Nanobody variants against a bacterial cupin

A tryptophan sits on one strand of the target, a bacterial cupin, in a site that mixes nonpolar side chains with acidic and basic ones. In the starting design, a leucine from the nanobody's CDR3 loop rests against it, while CDR2 lies along another stretch of strand.

Target sequence: MMKNIFENLEYPKGETQEKIDDLFSGKSFRVERILSGGQVSSEWYNQEKEEWVCLLQGEAKLEYENGSILSLQKGDILFIPAHQKHKVIYTSEQCIWLCVFEK

Starting nanobody: DVQLVESGGGLVQAGGSLRLSCAASGFTFGSYSMYWGRQAPGKGREWVSDILNYTGSTYYASSVKGRFTISRDNAKNTLYLQMNNLKPEDTALYYCVKRGDGLIRNSEDVWGQGTQVTVSS

Co-folded model of the target and the binder:
Amino acid sequence: MMKNIFENLEYPKGETQEKIDDLFSGKSFRVERILSGGQVSSEWYNQEKEEWVCLLQGEAKLEYENGSILSLQKGDILFIPAHQKHKVIYTSEQCIWLCVFEK
Amino acid sequence: DVQLVESGGGLVQAGGSLRLSCAASGFTFGSYSMYWGRQAPGKGREWVSDILNYTGSTYYASSVKGRFTISRDNAKNTLYLQMNNLKPEDTALYYCVKRGDGLIRNSEDVWGQGTQVTVSS
């Protein structure tokens, strides 16, 4: 059965954590849909693996360790190298993220 | 605290079967994808199989596909790996792993202590 990334959208508004839905696991990569609704990072994230991100719906802002801020809107694509510290400092109430992670 | 406790490993003859279990606690088990990894002597860690939280789909490394079956029982907070037709190449320390979060919550995968599987020829 084919799945549609815009179905079953239960945004975690008022909750402490985003909702992570794993969509696919391949040999070298995996794919997540992430639903967020105002959640922000509490700490800097320094991942071990490369990450590709597309914001399919909503608005968000990321902050990097040097203090620079990246604003994201619908359709924006971002590559996050391993060990690039970042945190999400703002998400709108109905964000849909498509994320691809190195395994 | 997240805790993952593997069991069911042991010594088995080639062609035999084992069923690994992983008792999980400290998190909402059904909300996370889980996987099995392994580490053979002198080698790096290798992904073996995962079971996804959203789709429920299962995926397998090519070396184990058709012989291993991953499953979970969310009511018992338990992950399983049924291993059939075992080969000496399957000898490894097998780990239960909770998939971490990568964007907002900032969590790493959590690995258990492992259970040893030794397959004699």
């Amino acid at each position: 059965m084919m799945k549609n990334i815009f179905e079953n959208l239960e945004y975690p508004k008022g909750e402490t954590q985003e909702k992570i839905d794993d969509l696919f696991s391949g040999k070298s990569f995996r794919v997540e849909r992430i639903l967020s609704g105002g959640q922000v990072s509490s700490e800097w994230y320094n991942q071990e693996k490369e990450e590709w991100v597309c914001l399919l719906q909503g608005e968000a802002k990321l902050e990097y360790e040097n203090g620079s801020i990246l604003s994201l809107q619908k359709g924006d694509i971002l590559f996050i190298p391993a060990h690039q510290k970042h945190k999400v400092i703002y998400t709108s109430e109905q964000c849909i993220w498509l994320c691809v992670f190195e395994k | 605290d997240v805790q993952l406790v593997e069991s069911g490993g042991g010594l088995v003859q080639a062609g035999g079967s084992l069923r690994l279990s992983c008792a999980a606690s400290g998190f909402t088990f059904g909300s996370y994808s889980m996987y099995w990894g392994r580490q053979a002597p002198g080698k790096g860690r290798e992904w073996v199989s995962d079971i996804l939280n959203y789709t429920g789909s299962t995926y397998y490394a090519s070396s184990v596909k058709g012989r291993f079956t991953i499953s979970r029982d969310n009511a018992k907070n338990t992950l399983y790996l049924q291993m059939n037709n075992l080969k000496p190449e399957d000898t490894a320390l097998y780990y239960c792993v909770k998939r971490g979060d990568g964007l907002i919550r900032n969590s790493e995968d959590v690995w258990g202590q492992g259970t040893q599987v030794t397959v004699s020829s």

All structures and binding changes here are computed predictions, not measurements. Residues are numbered sequentially along each chain, without an antibody numbering scheme. Each mutant is compared with the parent, the best design so far, and an edit is carried forward only if it improves on that parent.

Q: Briefly, what does G102K do to binding?

A: It is predicted to impair it severely. Gly102 in CDR3 just grazes the target's Glu51 and Phe101, and with lysine there the nanobody has no reliable pose. The loop may lack room for a long side chain, or need glycine's flexibility.

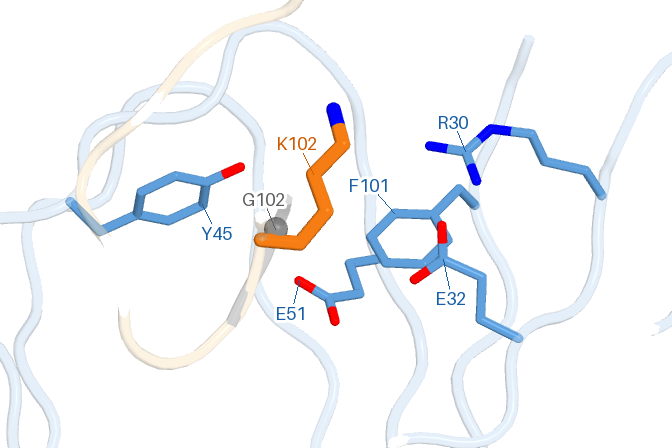
G102K, with the old residue in gray, the new one in orange, and target Arg30, Glu32, Tyr45, Glu51 and Phe101 in blue. Dashes in these pictures mark polar contacts in a single prediction; a bond that most other predictions lack is treated as absent in the text.

Q: Compare the L52F mutant with the parent: which is expected to bind more tightly?

A: The parent, by far. Leu52 in CDR2 nestles against target Asp22, Leu23 and Phe24, whereas the mutant cannot be placed with confidence. A rigid ring is probably too bulky here.

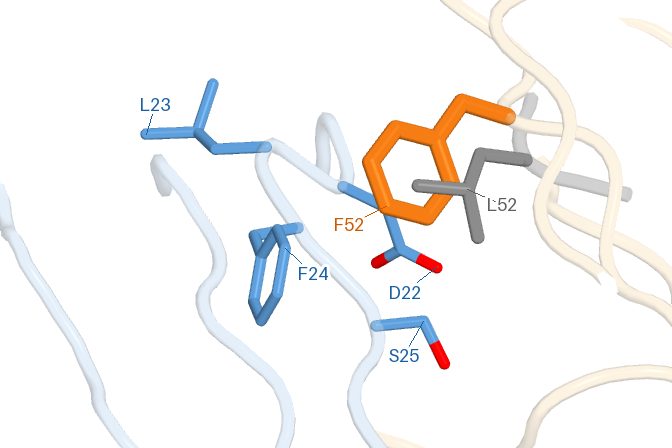
L52F beside target Asp22, Leu23, Phe24 and Ser25.

Q: Can you tell me whether S33N damages the interface?

A: Yes, predicted binding suffers badly. Ser33 in CDR1 hydrogen-bonds to target Asp22. Asparagine can donate hydrogen bonds too, but no convincing complex emerges, suggesting that its larger amide does not fit where the hydroxyl does.

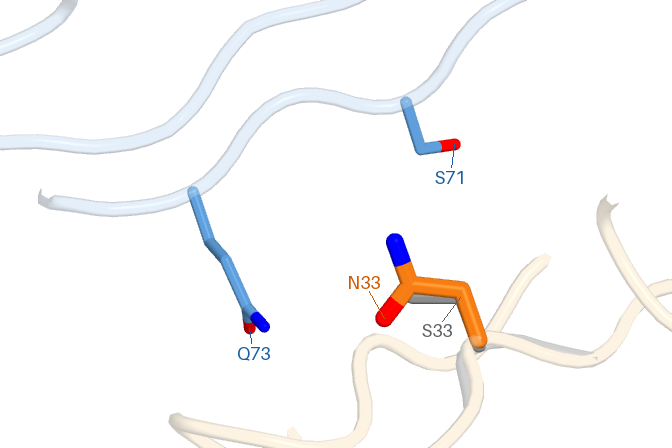
S33N with target Ser71 and Gln73, the parent overlaid on the mutant's pose.

Q: Does binding survive T55R intact?

A: No, it weakens sharply in the prediction. Thr55 in CDR2 touches target Leu23, and arginine leaves the binding mode uncertain. The new positive charge may be unwelcome, since the neighbouring binder residue lies against target Arg33.

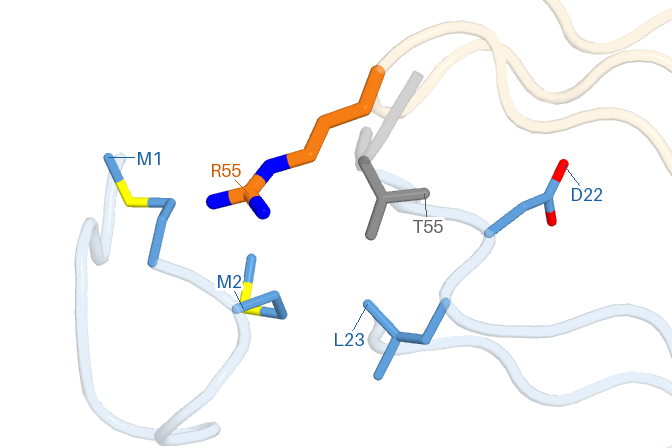
T55R near target Met1, Met2, Asp22 and Leu23.

Q: How does Y54R alter the way the binder recognises the target?

A: Modelled recognition gets much worse. Tyr54 in CDR2 hydrogen-bonds to target Asn8 and lies against Asp21, Leu23 and Arg33. The mutant finds no dependable pose, plausibly because it loses the ring and brings a like charge toward Arg33.

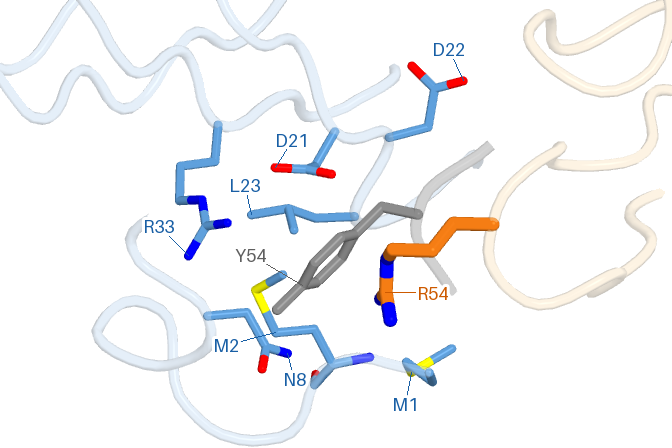
Y54R among target Asn8, Asp21, Leu23 and Arg33.

Q: Does T55A raise, lower or preserve binding?

A: It is predicted to preserve it, so the parent stays. Alanine gives up the contact with target Leu23 and only brushes Met1. Elsewhere, binder Trp47 picks up target Gly26 and Lys27, and binder Tyr54 picks up target Met2. Threonine's hydroxyl appears dispensable.

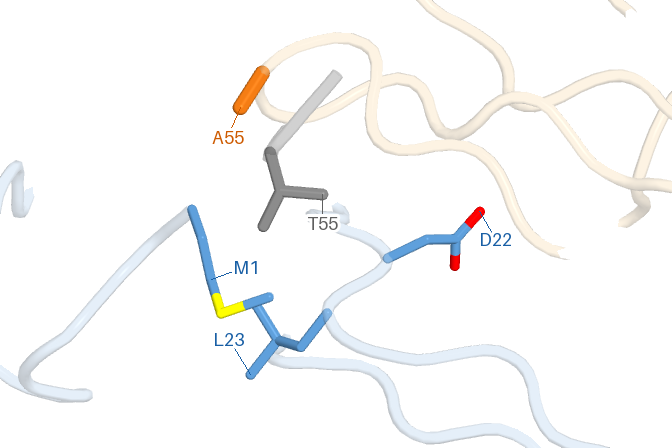
T55A near target Met1, Asp22 and Leu23.

Q: In short, what does S33Q mean for binding?

A: A large predicted loss. Glutamine is longer still than asparagine, and again the pose is uncertain. Both results suggest that the hydrogen bond to target Asp22 needs a compact donor.

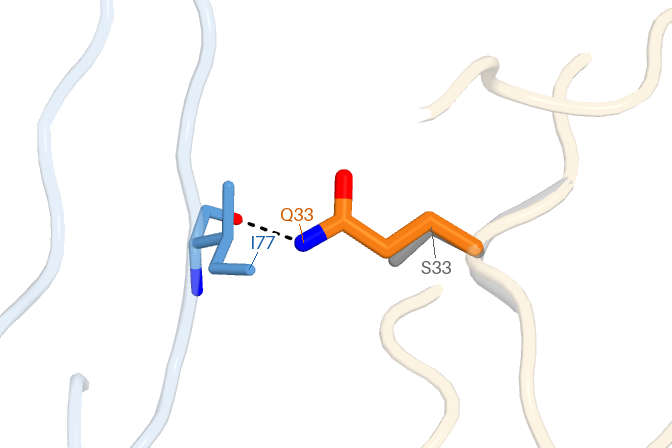
S33Q with target Ile77, the parent overlaid on the mutant's pose.

Q: Which is modelled to bind more tightly, the Y32N mutant or the parent?

A: The parent. Tyr32 in CDR1 hydrogen-bonds to target Gln17, which the shorter asparagine may not reach. The mutant's placement is too doubtful to confirm that, although the drop is milder than those at binder position 33.

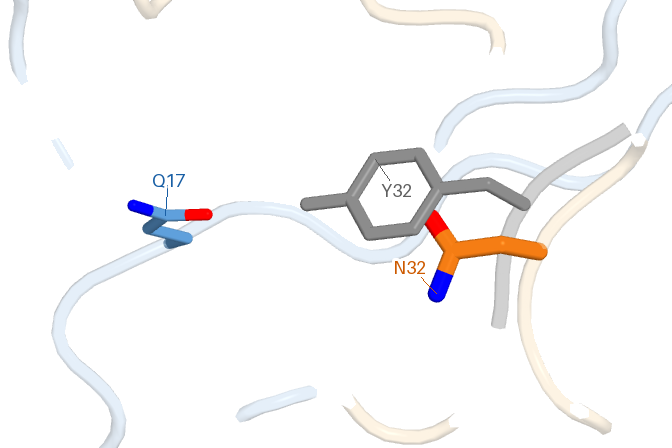
Y32N beside target Gln17.

Q: Would T55V damage the interface?

A: No, binding is expected to hold, with no gain to carry forward. Valine swaps threonine's hydroxyl for a methyl and only skims target Met1. Both it and binder Tyr54 lose touch with target Leu23, apparently at little cost.

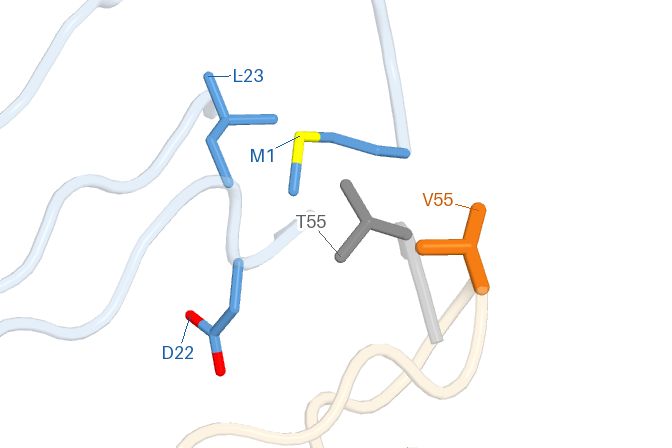
T55V near target Met1, Asp22 and Leu23.

Q: Does binding come through N53Y intact?

A: No, computed binding falls steeply. Asn53 in CDR2 hydrogen-bonds to the backbone of target Ile20 and Asp22. A small amide suits exposed strand backbone, and tyrosine, which yields no trustworthy pose, probably cannot reproduce that geometry.

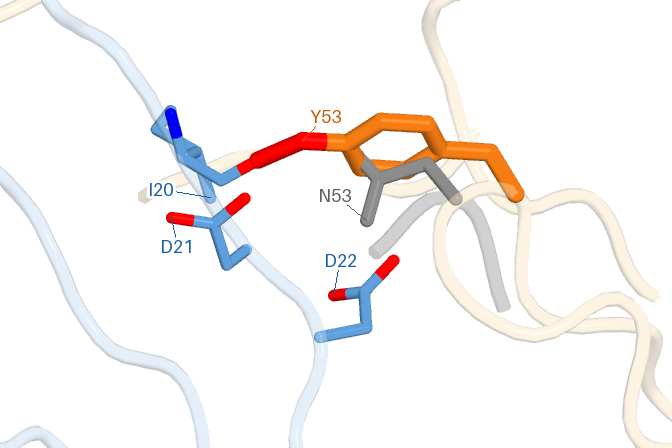
N53Y beside target Ile20, Asp21 and Asp22.

Q: How does L52T change recognition of the target?

A: Predicted recognition worsens greatly, with no well-defined complex. Threonine is shorter and more polar than leucine, and likely cannot cover target Asp22, Leu23 and Phe24. Taken with L52F, this points to a need for a close match in shape.

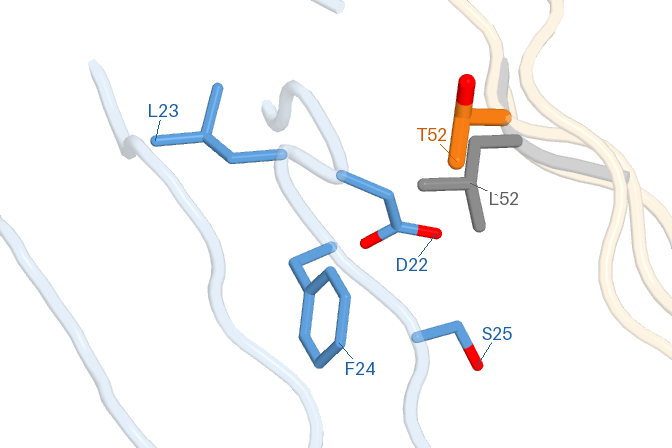
L52T beside target Asp22, Leu23, Phe24 and Ser25.

Q: Does Y54L raise, lower or preserve binding?

A: It lowers predicted binding a great deal and leaves the pose unresolved. Leucine offers neither a hydroxyl for target Asn8 nor a flat face for Arg33. It is also neutral, so charge alone is unlikely to explain this position's sensitivity.

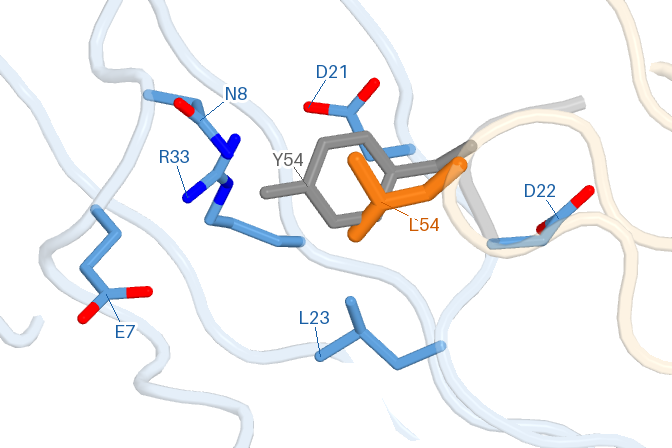
Y54L among target Asn8, Asp21, Leu23 and Arg33.

Q: Briefly, what does D101S do to binding?

A: It is predicted to improve it greatly. Asp101 in CDR3 rests against target Ile20, while serine makes a hydrogen bond to target Glu32. The likely benefit is twofold: a negative charge leaves an acidic neighbourhood, and a hydrogen-bond donor takes its place. This mutant becomes the parent.

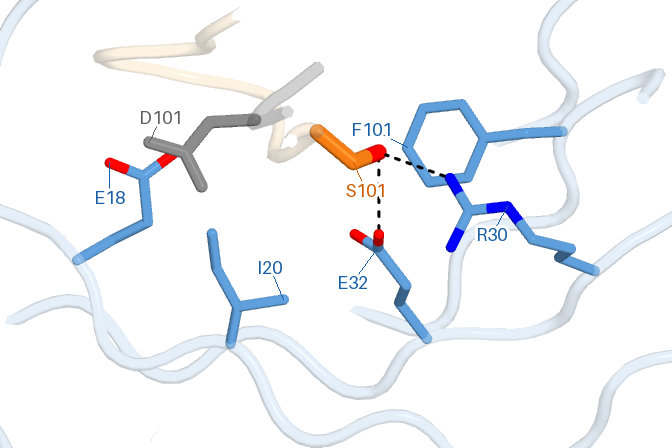
D101S among target Glu18, Ile20, Arg30, Glu32 and Phe101.

Q: Compare the Y59G mutant with the new parent: which is expected to bind more tightly?

A: The parent, by a wide margin. Tyr59 in CDR2 covers target Phe24 and Ser25, while glycine makes no lasting contact. Binder Asp50 also loses its salt bridge to target Lys103, and binder Leu103 its contact with target Val53, so the ring may steady the wider interface.

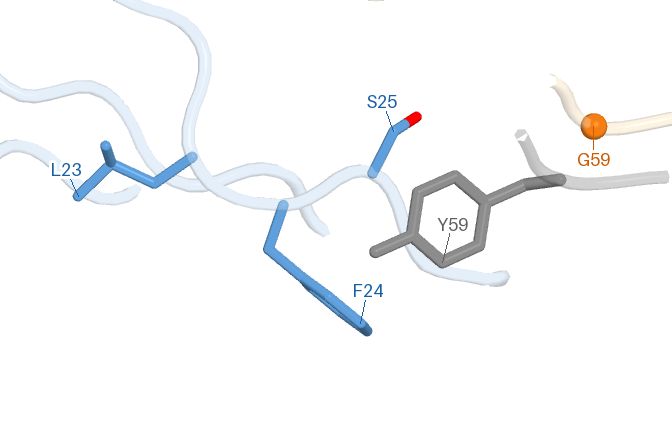
Y59G beside target Leu23, Phe24 and Ser25.

Q: Can you tell me whether N106K damages the interface?

A: No, predicted binding benefits. Asn106 in CDR3 simply leans on target Tyr45. Lysine keeps that contact and adds a backbone hydrogen bond to Tyr45, a salt bridge to target Glu51 and a hydrogen bond to target His86. Its length and positive tip seem well suited to these partners. N106K joins D101S in the parent.

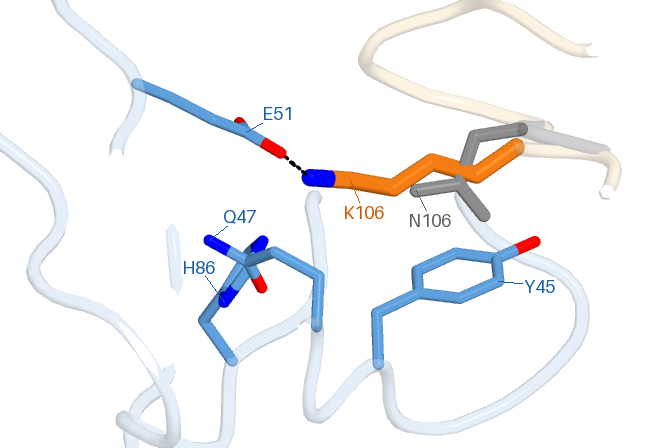
N106K among target Tyr45, Gln47, Glu51 and His86.

Q: Does binding survive L52F intact in this parent?

A: No, modelled binding weakens drastically. Phenylalanine keeps leucine's partners and reaches target Ser25, and binder Tyr54 gains contacts too. But binder Asp50 loses its bonds to target Ser25 and Lys103, and binder Lys106 its bond to target His86. The extra bulk seems to buy packing at the expense of polar links.

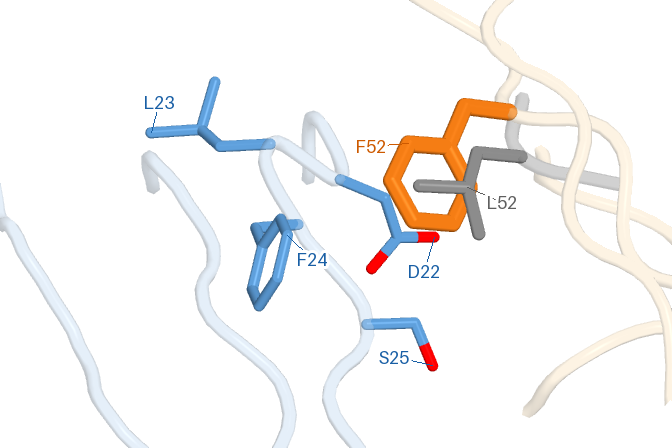
L52F beside target Asp22, Leu23, Phe24 and Ser25.

Q: How does L52W alter recognition?

A: Computed recognition is far worse. Tryptophan also extends leucine's footprint to target Ser25, and binder Ile104 gains a backbone hydrogen bond to target Tyr45. However, binder Asn53 loses its bond to the target's Asp22 backbone, and binder Tyr54 loses its contact with target Met2 and its hydrogen bond to Arg33. The large ring probably pushes its CDR2 neighbours out of position.

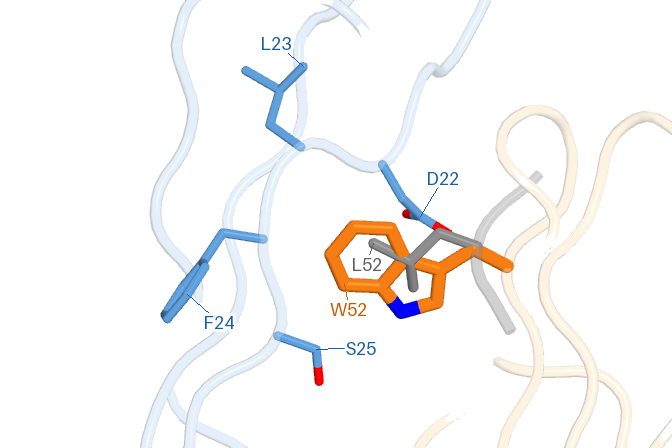
L52W beside target Asp22, Leu23, Phe24 and Ser25.

Q: Does S31G raise, lower or preserve binding?

A: It preserves predicted binding and is not kept. Ser31 in CDR1 hardly reaches target Ile20, so glycine, which has no steady partner, seems to give up little. Binder Tyr54 trades target Met2 for Lys3 and Leu23.

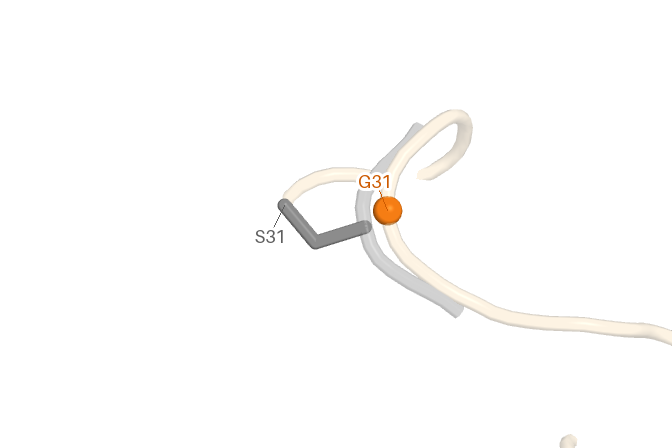
S31G, with no target residue close enough to draw.

Q: In short, what does T55W mean for binding?

A: No real effect is predicted, and the parent stays. Tryptophan rests on target Met1 instead of Leu23. Binder Arg105 gains packing against target Gln17, while binder Tyr54 loses its Met2 contact and Arg33 hydrogen bond on the target. Room for so large a residue suggests that arginine's problem here is charge more than size.

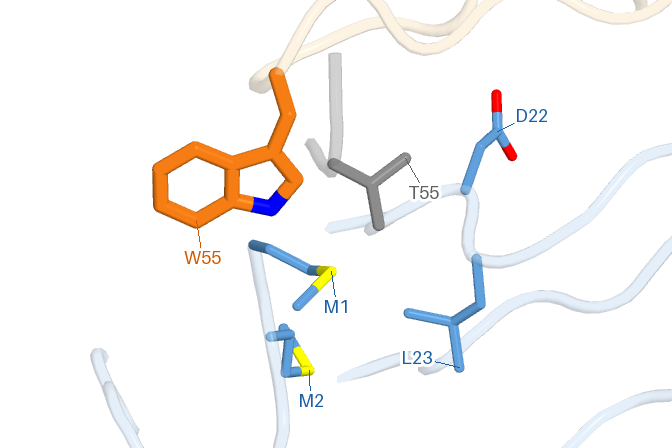
T55W near target Met1, Met2, Asp22 and Leu23.

The best design of the series is D101S/N106K, which has a confidently modelled interface and is predicted to bind far better than the start.

Final sequence: DVQLVESGGGLVQAGGSLRLSCAASGFTFGSYSMYWGRQAPGKGREWVSDILNYTGSTYYASSVKGRFTISRDNAKNTLYLQMNNLKPEDTALYYCVKRGSGLIRKSEDVWGQGTQVTVSS

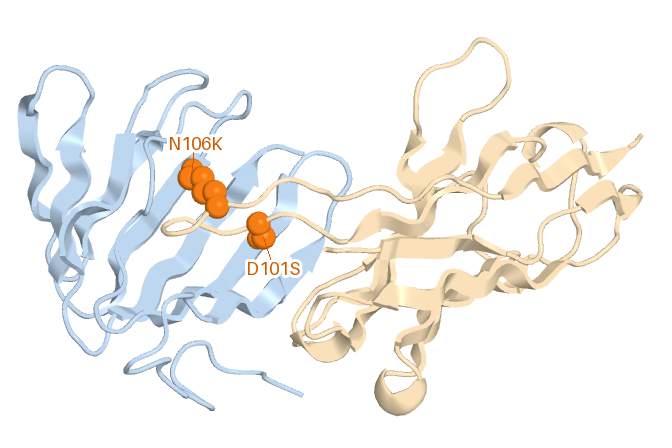
The whole final complex, with the target in pale blue, the binder in pale orange, and the D101S/N106K side chains as orange spheres.

The predictions favor a binder that closely fits the target strand from Ile20 to Ser25. On the nanobody, that means a medium-sized leucine at 52, a backbone-bonding asparagine at 53, tyrosines at 54 and 59, and a small serine at 33, with support from Tyr32. In CDR3, they favor a small neutral donor at 101 for target Glu32, glycine over lysine at 102, and a long positive side chain at 106 for target Glu51. Binder Leu103, lying on target Trp97, also sits in the interface, as do binder Asp50, Ile104 and Arg105, though no edit tests them.

Binder position 31 tolerates glycine, and 55 accepts neutral side chains from alanine to tryptophan, with no predicted gain. The changes to avoid are larger amides at 33, aromatic rings at 52 or 53, threonine at 52, arginine at 55, and loss of the tyrosines at 32, 54 or 59.